# Reshaping a nanobody against a DUF192 domain-containing protein

Here is our target, a DUF192 domain-containing protein: MDAPPVLPLPQQLPLTAQWCIKPQLCIALEVAQSAEQQRLGLMQRPPLPPLRGMWFPFKNPRPLRFWMLNTLAPLDMIFVLGKTVVAIQPRVPVCPGLPCPSYGPRQLADGVVELAAGEAERLGIRAGDAVKISTVP

And here is the starting nanobody: EVQLVESGGGLVQPGGSLRLSCAASDYIFRRSFFGWYRQAPGKGREFVAAILFNGRTNYADSVKGRFTISRDNSKNTVYLQMNSLRAEDTAVYYCAAHPWRIATDSYWGQGTQVTVSS

Predicted structure:
Amino acid sequence: MDAPPVLPLPQQLPLTAQWCIKPQLCIALEVAQSAEQQRLGLMQRPPLPPLRGMWFPFKNPRPLRFWMLNTLAPLDMIFVLGKTVVAIQPRVPVCPGLPCPSYGPRQLADGVVELAAGEAERLGIRAGDAVKISTVP
Amino acid sequence: EVQLVESGGGLVQPGGSLRLSCAASDYIFRRSFFGWYRQAPGKGREFVAAILFNGRTNYADSVKGRFTISRDNSKNTVYLQMNSLRAEDTAVYYCAAHPWRIATDSYWGQGTQVTVSS
């Protein structure tokens, strides 16, 4: 009598933030602000275009390990602490099913930016870089 | 608040069967993928089986063909049917509810003991 299992629809969030790595070069960001938005993230999404990402802010530094369960495209994971890049996990592959590897820095983090795989390298983003994320009207 | 409740463990002879249950709140059940894990004395916790929303399942090699994971959406419950039990299956079995992107936010039950002895 059980309903068949269904996956939740992929979420699409408004592009309400940006990270300008140079004055004329900005990454447009969807913001996963709520716990539910953060749990869904980019799962079930097709590959992101260039200069597009998702920002996951956390109010306090915490242990963070992300995995690629139920994702369709590889991603770059950029871990942030105190508005500074503290780790980059490039070209993280999708996970076909549990158990999945998890990814994260040894130190605490208070945010993650996810980009399409390879974008961190193309844009020259490195550990130690400033993260200047601002609201877009 | 108690988020996951395992039950169904016990003492069983080799070759016997048990069915473990993991009851979850509606909130957790609708938002999670589920796995069973086990921990034998003096060893680390190891993966046993998982079930995704789409019904796809995955098993550790050591239990393939003997264990079956399933879910009952009307009861917010995940099951582990364990057949052809062996002494090496003796462990505390844990149900885990995994969020989709943040591995560190997983919920864990308190565990249920399974003992296989002759």

Numbering runs sequentially along each chain, with no antibody scheme. Every structure and outcome here was predicted, with no affinity measurements behind it.

Let's look at the site. The binder's CDR3 loop lay along the target's Arg65 to Trp67, hydrogen-bonding to the backbone and reaching a helix bearing Arg39. CDR1 also met that helix, while CDR2 touched the target's N-terminal stretch and its loop around Leu98. Each mutant was compared with the incumbent, the best design so far.

## 1. Tyr27 to Arg, Ile102 to Met

After Tyr27 to Arg and Ile102 to Met, predicted affinity was far lower. In the binder, Tyr27 had only grazed the target's Glu36 and Arg39, while Ile102 had nestled against its Gln38, Phe58 and Phe66. The mutant could not be placed reliably, and we cannot separate the mutations' effects.

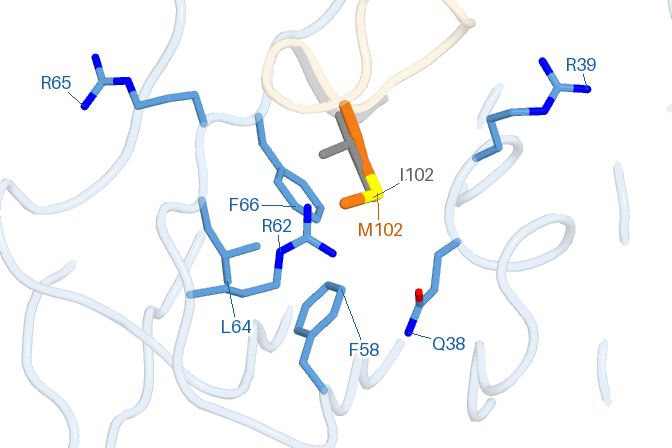
Ile102 to Met near the target's Gln38, Phe58 and Phe66, with the old side chain gray, the new one orange and target residues blue. These views use one predicted model apiece and draw its polar contacts as dashes; a bond that most other predictions lack is treated as absent in the text.

## 2. Arg101 to His

With Arg101 to His, modelled binding came out far weaker than the incumbent's. This CDR3 arginine had formed a salt bridge with the target's Glu114 and hydrogen-bonded to its Trp67 backbone. No trustworthy pose emerged, but histidine, shorter and mostly neutral, probably could not do both jobs.

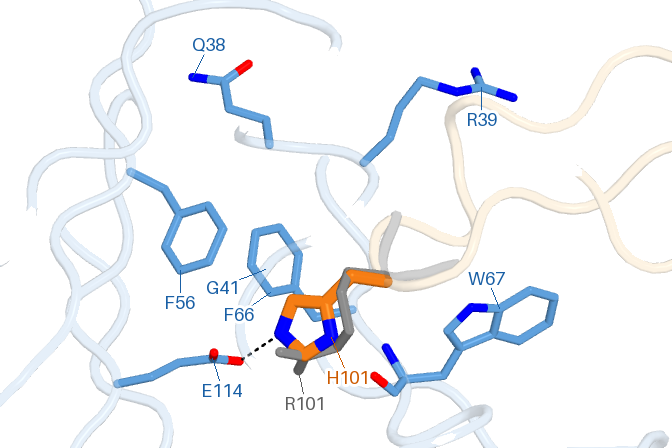
Arg101 to His near the target's Arg39, Trp67 and Glu114.

## 3. Trp100 to Tyr, Thr104 to Ser

What Trp100 to Tyr and Thr104 to Ser did, basically, was boost predicted binding. The binder's Tyr100 kept tryptophan's contacts with the target's Pro8, Arg39, Leu40 and Met43. Ser104 added a backbone hydrogen bond to the target's Arg65, and neighbouring Arg101 now touched the target's Met43. Smaller side chains may have let CDR3 settle closer, though neither mutation earned separate credit. This mutant became the incumbent.

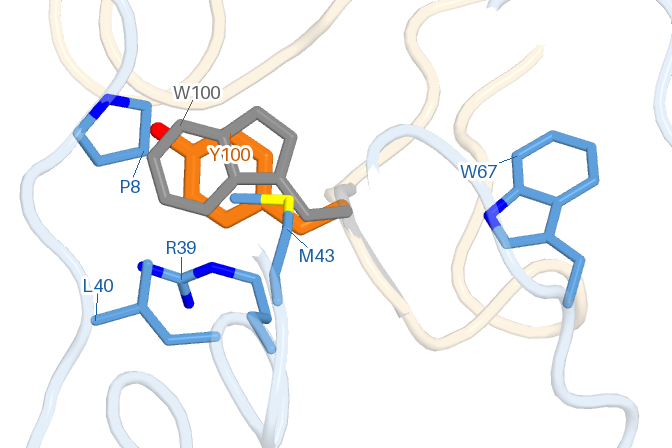
Trp100 to Tyr among the target's Pro8, Arg39, Leu40 and Met43.

## 4. Arg101 to His

In our computational screen, Arg101 to His on the new incumbent was predicted to weaken binding. This time we could see the histidine resting against the target's Gly41, Phe56 and Phe66 and hydrogen-bonding to its Glu114. That bond was apparently a poor substitute for the salt bridge.

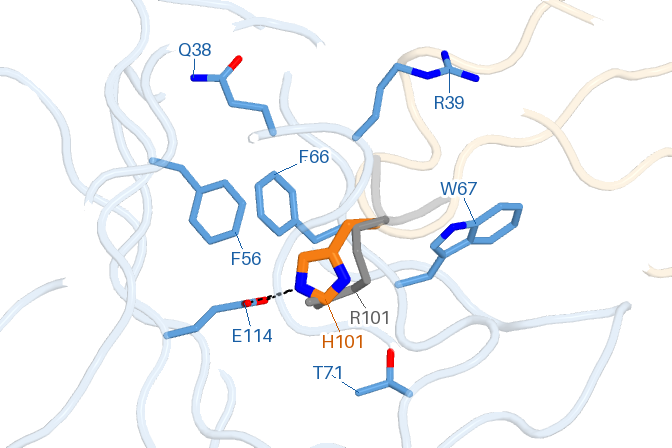
Arg101 to His beside the target's Phe56, Phe66 and Glu114.

## 5. His98 to Leu

Here's what His98 to Leu did to this binder: it lowered predicted affinity. Both side chains, early in CDR3, touched the target's Trp67 and Leu98, so the contacts don't explain the loss. Perhaps a flat ring fitted better against tryptophan.

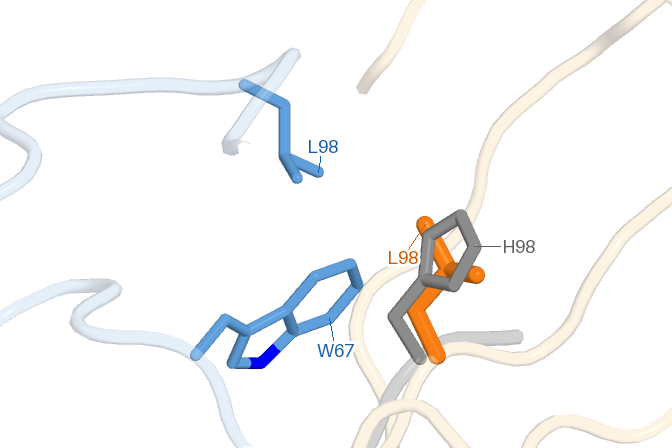
The binder's His98 to Leu beside the target's Trp67 and Leu98.

## 6. Asp105 to Thr

After Asp105 to Thr, computed affinity was lower. The aspartate, late in CDR3, had paired with the target's Arg62, whereas threonine found no lasting partner. Either the lost charge or threonine's branched shape could have mattered.

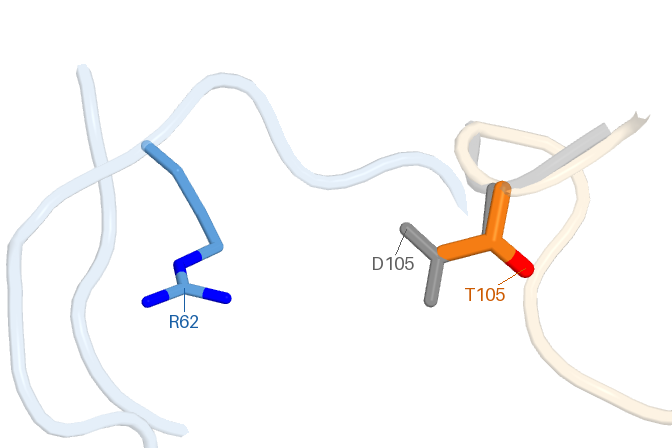
Asp105 to Thr near the target's Arg62.

## 7. Ile102 to Asn

With Ile102 to Asn, predicted binding came out far weaker. Asparagine hydrogen-bonded to the target's Arg65 backbone and still touched its Phe66, but let go of its Gln38, Arg39 and Phe58. The binder's Arg101 lost packing too. A polar amide probably suited this phenylalanine-lined patch poorly.

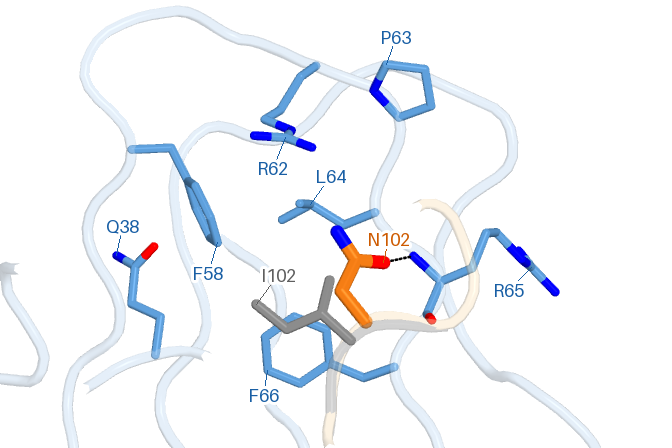
Ile102 to Asn near the target's Phe58, Arg65 and Phe66.

## 8. Tyr27 to Trp

Tyr27 to Trp basically left modelled binding as it was. In the incumbent, this CDR1 tyrosine hydrogen-bonded to the target's Arg39, whereas tryptophan merely brushed that residue and Glu36. The bond seemed dispensable, and we kept the incumbent.

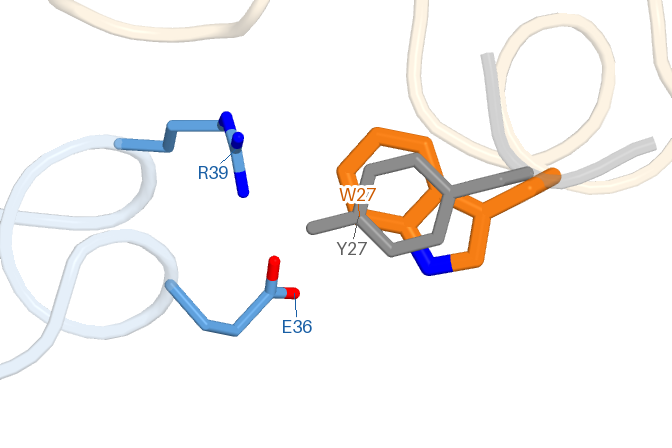
Tyr27 to Trp near the target's Glu36 and Arg39.

## 9. Tyr27 to Phe, Arg31 to Asn

In our screen, Tyr27 to Phe with Arg31 to Asn was predicted to weaken binding. In CDR1, Phe27 leaned on the target's Arg39 without a hydrogen bond, and Asn31 gave up the salt bridge to the target's Glu36. The previous mutant makes position 31 the likelier cause, but it was not tested alone.

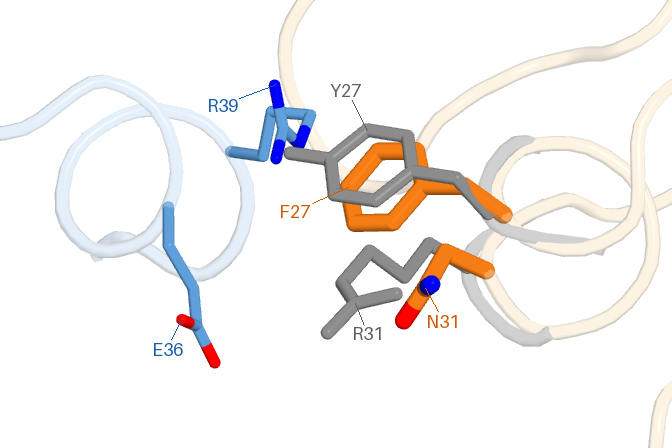
Tyr27 to Phe and Arg31 to Asn near the target's Glu36 and Arg39.

## 10. Arg101 to Gln

Here's what Arg101 to Gln did: it lowered expected affinity. Glutamine kept the main-chain hydrogen bonds and touched the target's Gly41 and Phe56, but lost its grip on the target's Glu114, Met43 and Thr71. As with histidine, arginine's reach and charge seemed to be missed.

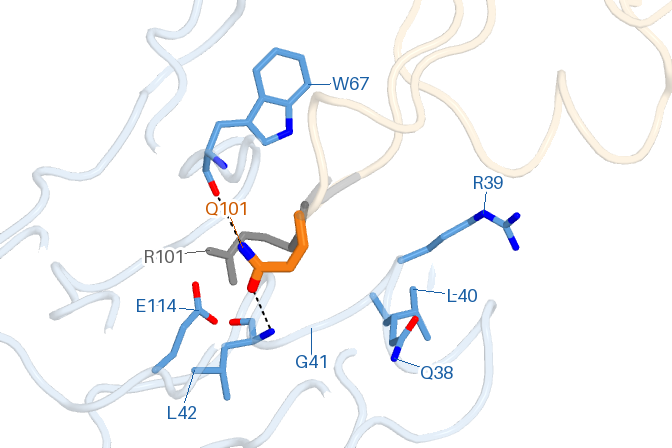
Arg101 to Gln near the target's Gly41, Trp67 and Glu114.

## 11. Ser32 to Phe

After Ser32 to Phe, predicted affinity was higher. This CDR1 serine had made no persistent contact, but phenylalanine lay against the target's Arg39, and aromatic rings often pair well with arginine. The binder's Pro99 and Arg101 released that residue, while its Tyr100 reached the target's Asn70. The trade apparently paid, and this became the incumbent.

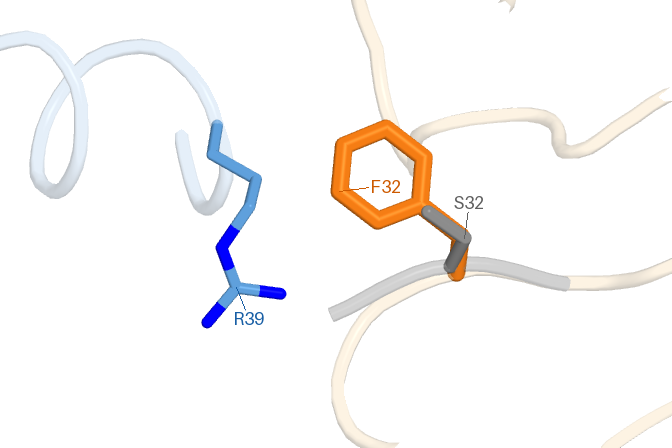
Ser32 to Phe beside the target's Arg39.

## 12. Phe33 to Val

With Phe33 to Val, modelled binding came out stronger. This next CDR1 residue had touched the target's Leu69 and Asn70, and valine kept only Leu69. Meanwhile the binder's Tyr100 left the target's Arg39 and gained its Leu69, suggesting that less bulk made room for the tyrosine. We carried this mutant forward.

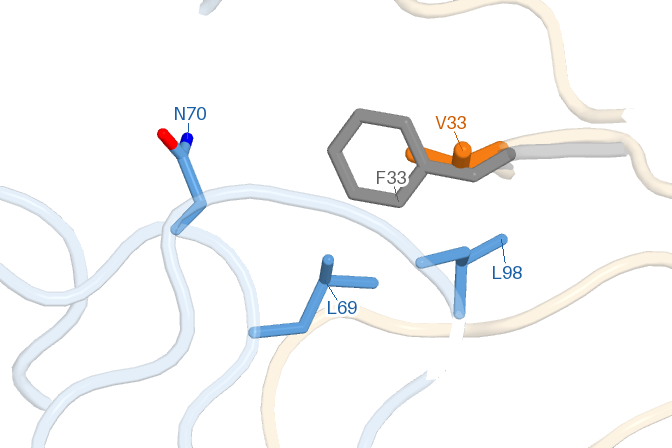
Phe33 to Val beside the target's Leu69, Asn70 and Leu98.

## 13. Ala50 to Asp, His98 to Gln

What Ala50 to Asp and His98 to Gln did was sharply reduce predicted binding. Both binder positions still touched the target's Leu98, and glutamine still met its Trp67. A charge in CDR2 against leucine may have been costly, as may losing the histidine ring. Even a regained salt bridge from the binder's Arg31 to the target's Glu36 did not compensate.

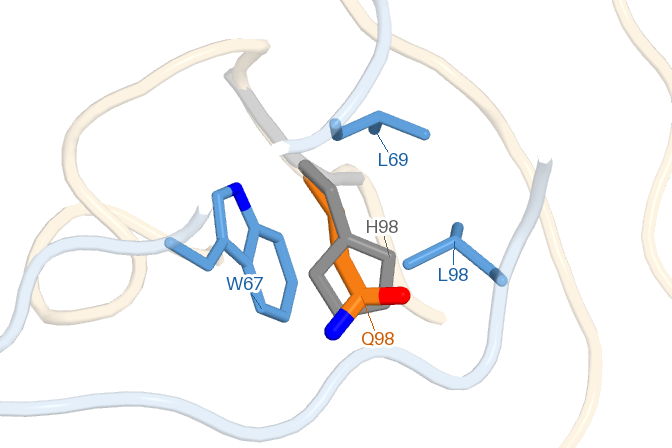
The binder's His98 to Gln near the target's Trp67, Leu69 and Leu98.

## 14. Asp105 to Asn

In our screen, Asp105 to Asn was predicted to leave binding about unchanged, so the incumbent stayed. The salt bridge to the target's Arg62 vanished, while the binder's framework Asn73 gained contact with the target's Ala3. Lost charge alone therefore seems unlikely to explain threonine's earlier result; asparagine may have preserved a useful shape.

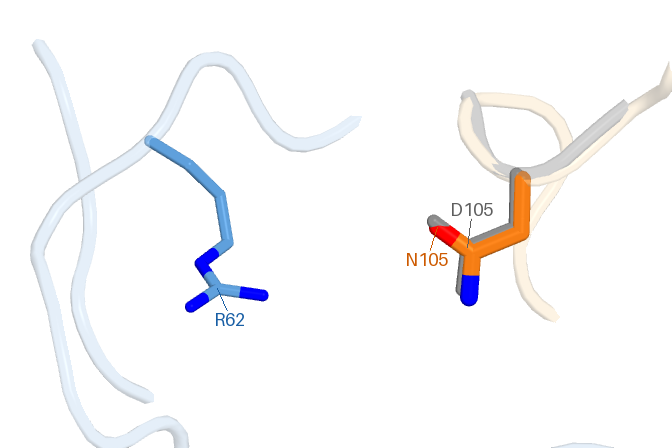
Asp105 to Asn near the target's Arg62.

## 15. Arg31 to Trp, Phe34 to Tyr

Here's what Arg31 to Trp and Phe34 to Tyr did together: they lowered computed affinity. The binder's Arg31 had packed and hydrogen-bonded with the target's Arg39 despite their like charges, whereas tryptophan touched the target's Leu40 instead. Position 34, also in CDR1, made no stable contact either way. It could still have affected the fold, so the cause remained open.

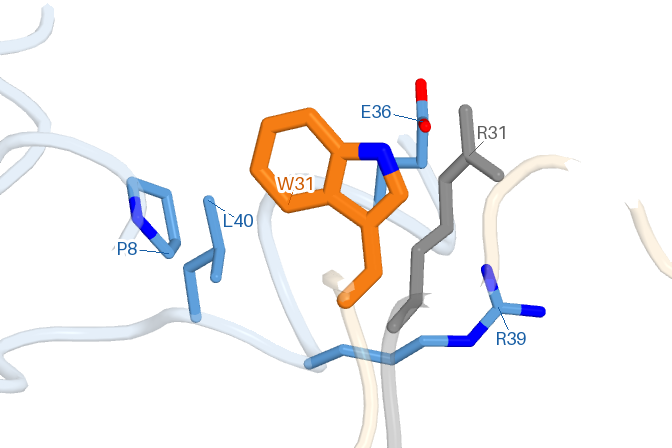
Arg31 to Trp near the target's Glu36, Arg39 and Leu40.

## 16. Asn54 to Ser, Asn58 to Phe

After Asn54 to Ser and Asn58 to Phe, predicted affinity was about the same. In CDR2, position 54 lost a glancing contact with the target's Leu7. Position 58 exchanged a hydrogen bond to the target's Leu98 backbone for packing on its Gly97, possibly an even trade. The incumbent stayed.

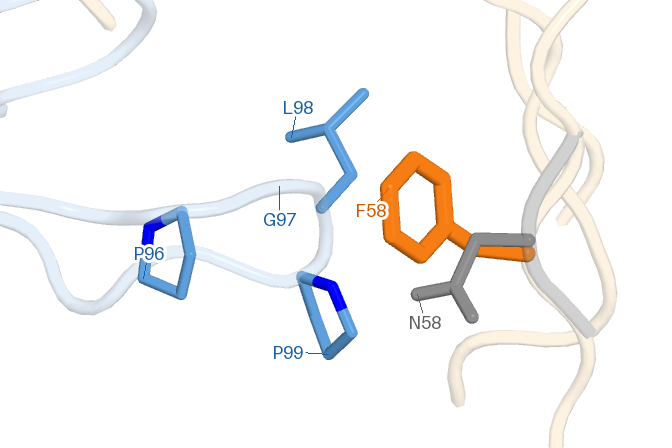
The binder's Asn58 to Phe beside the target's Pro96, Gly97, Leu98 and Pro99.

## What this target wants

The best design was mutant 12, carrying Ser32 to Phe, Phe33 to Val, Trp100 to Tyr and Thr104 to Ser. It was predicted to bind far better than the starting nanobody, with a confidently modelled interface.

Here is its sequence: EVQLVESGGGLVQPGGSLRLSCAASDYIFRRFVFGWYRQAPGKGREFVAAILFNGRTNYADSVKGRFTISRDNSKNTVYLQMNSLRAEDTAVYYCAAHPYRIASDSYWGQGTQVTVSS

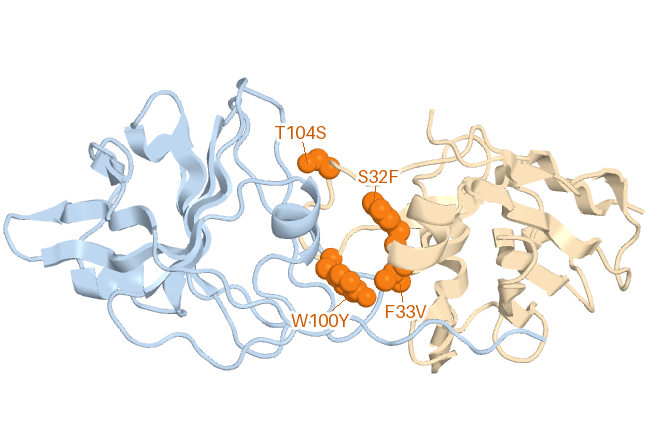
The final complex, with the target pale blue, the binder pale orange and side chains that differ from the start as orange spheres.

So what did the predictions favor? They favored a CDR3 bonded along the target's Arg65 to Trp67 backbone, with arginine at binder position 101 reaching the target's Glu114 and hydrophobic isoleucine at 102 against its Phe58 and Phe66. They preferred histidine at binder position 98, and Tyr100 with Ser104 as a pair. In CDR1, they favored an aromatic ring at 32 against the target's Arg39, a small hydrophobic residue at 33 and, less certainly, arginine at 31.

Binder positions 27, 54 and 58 tolerated some change, and 105 accepted asparagine but not threonine. The predictions argued against shorter, neutral residues at 101, a polar amide at 102, and the combination of Asp50 and Gln98 beside the target's Leu98.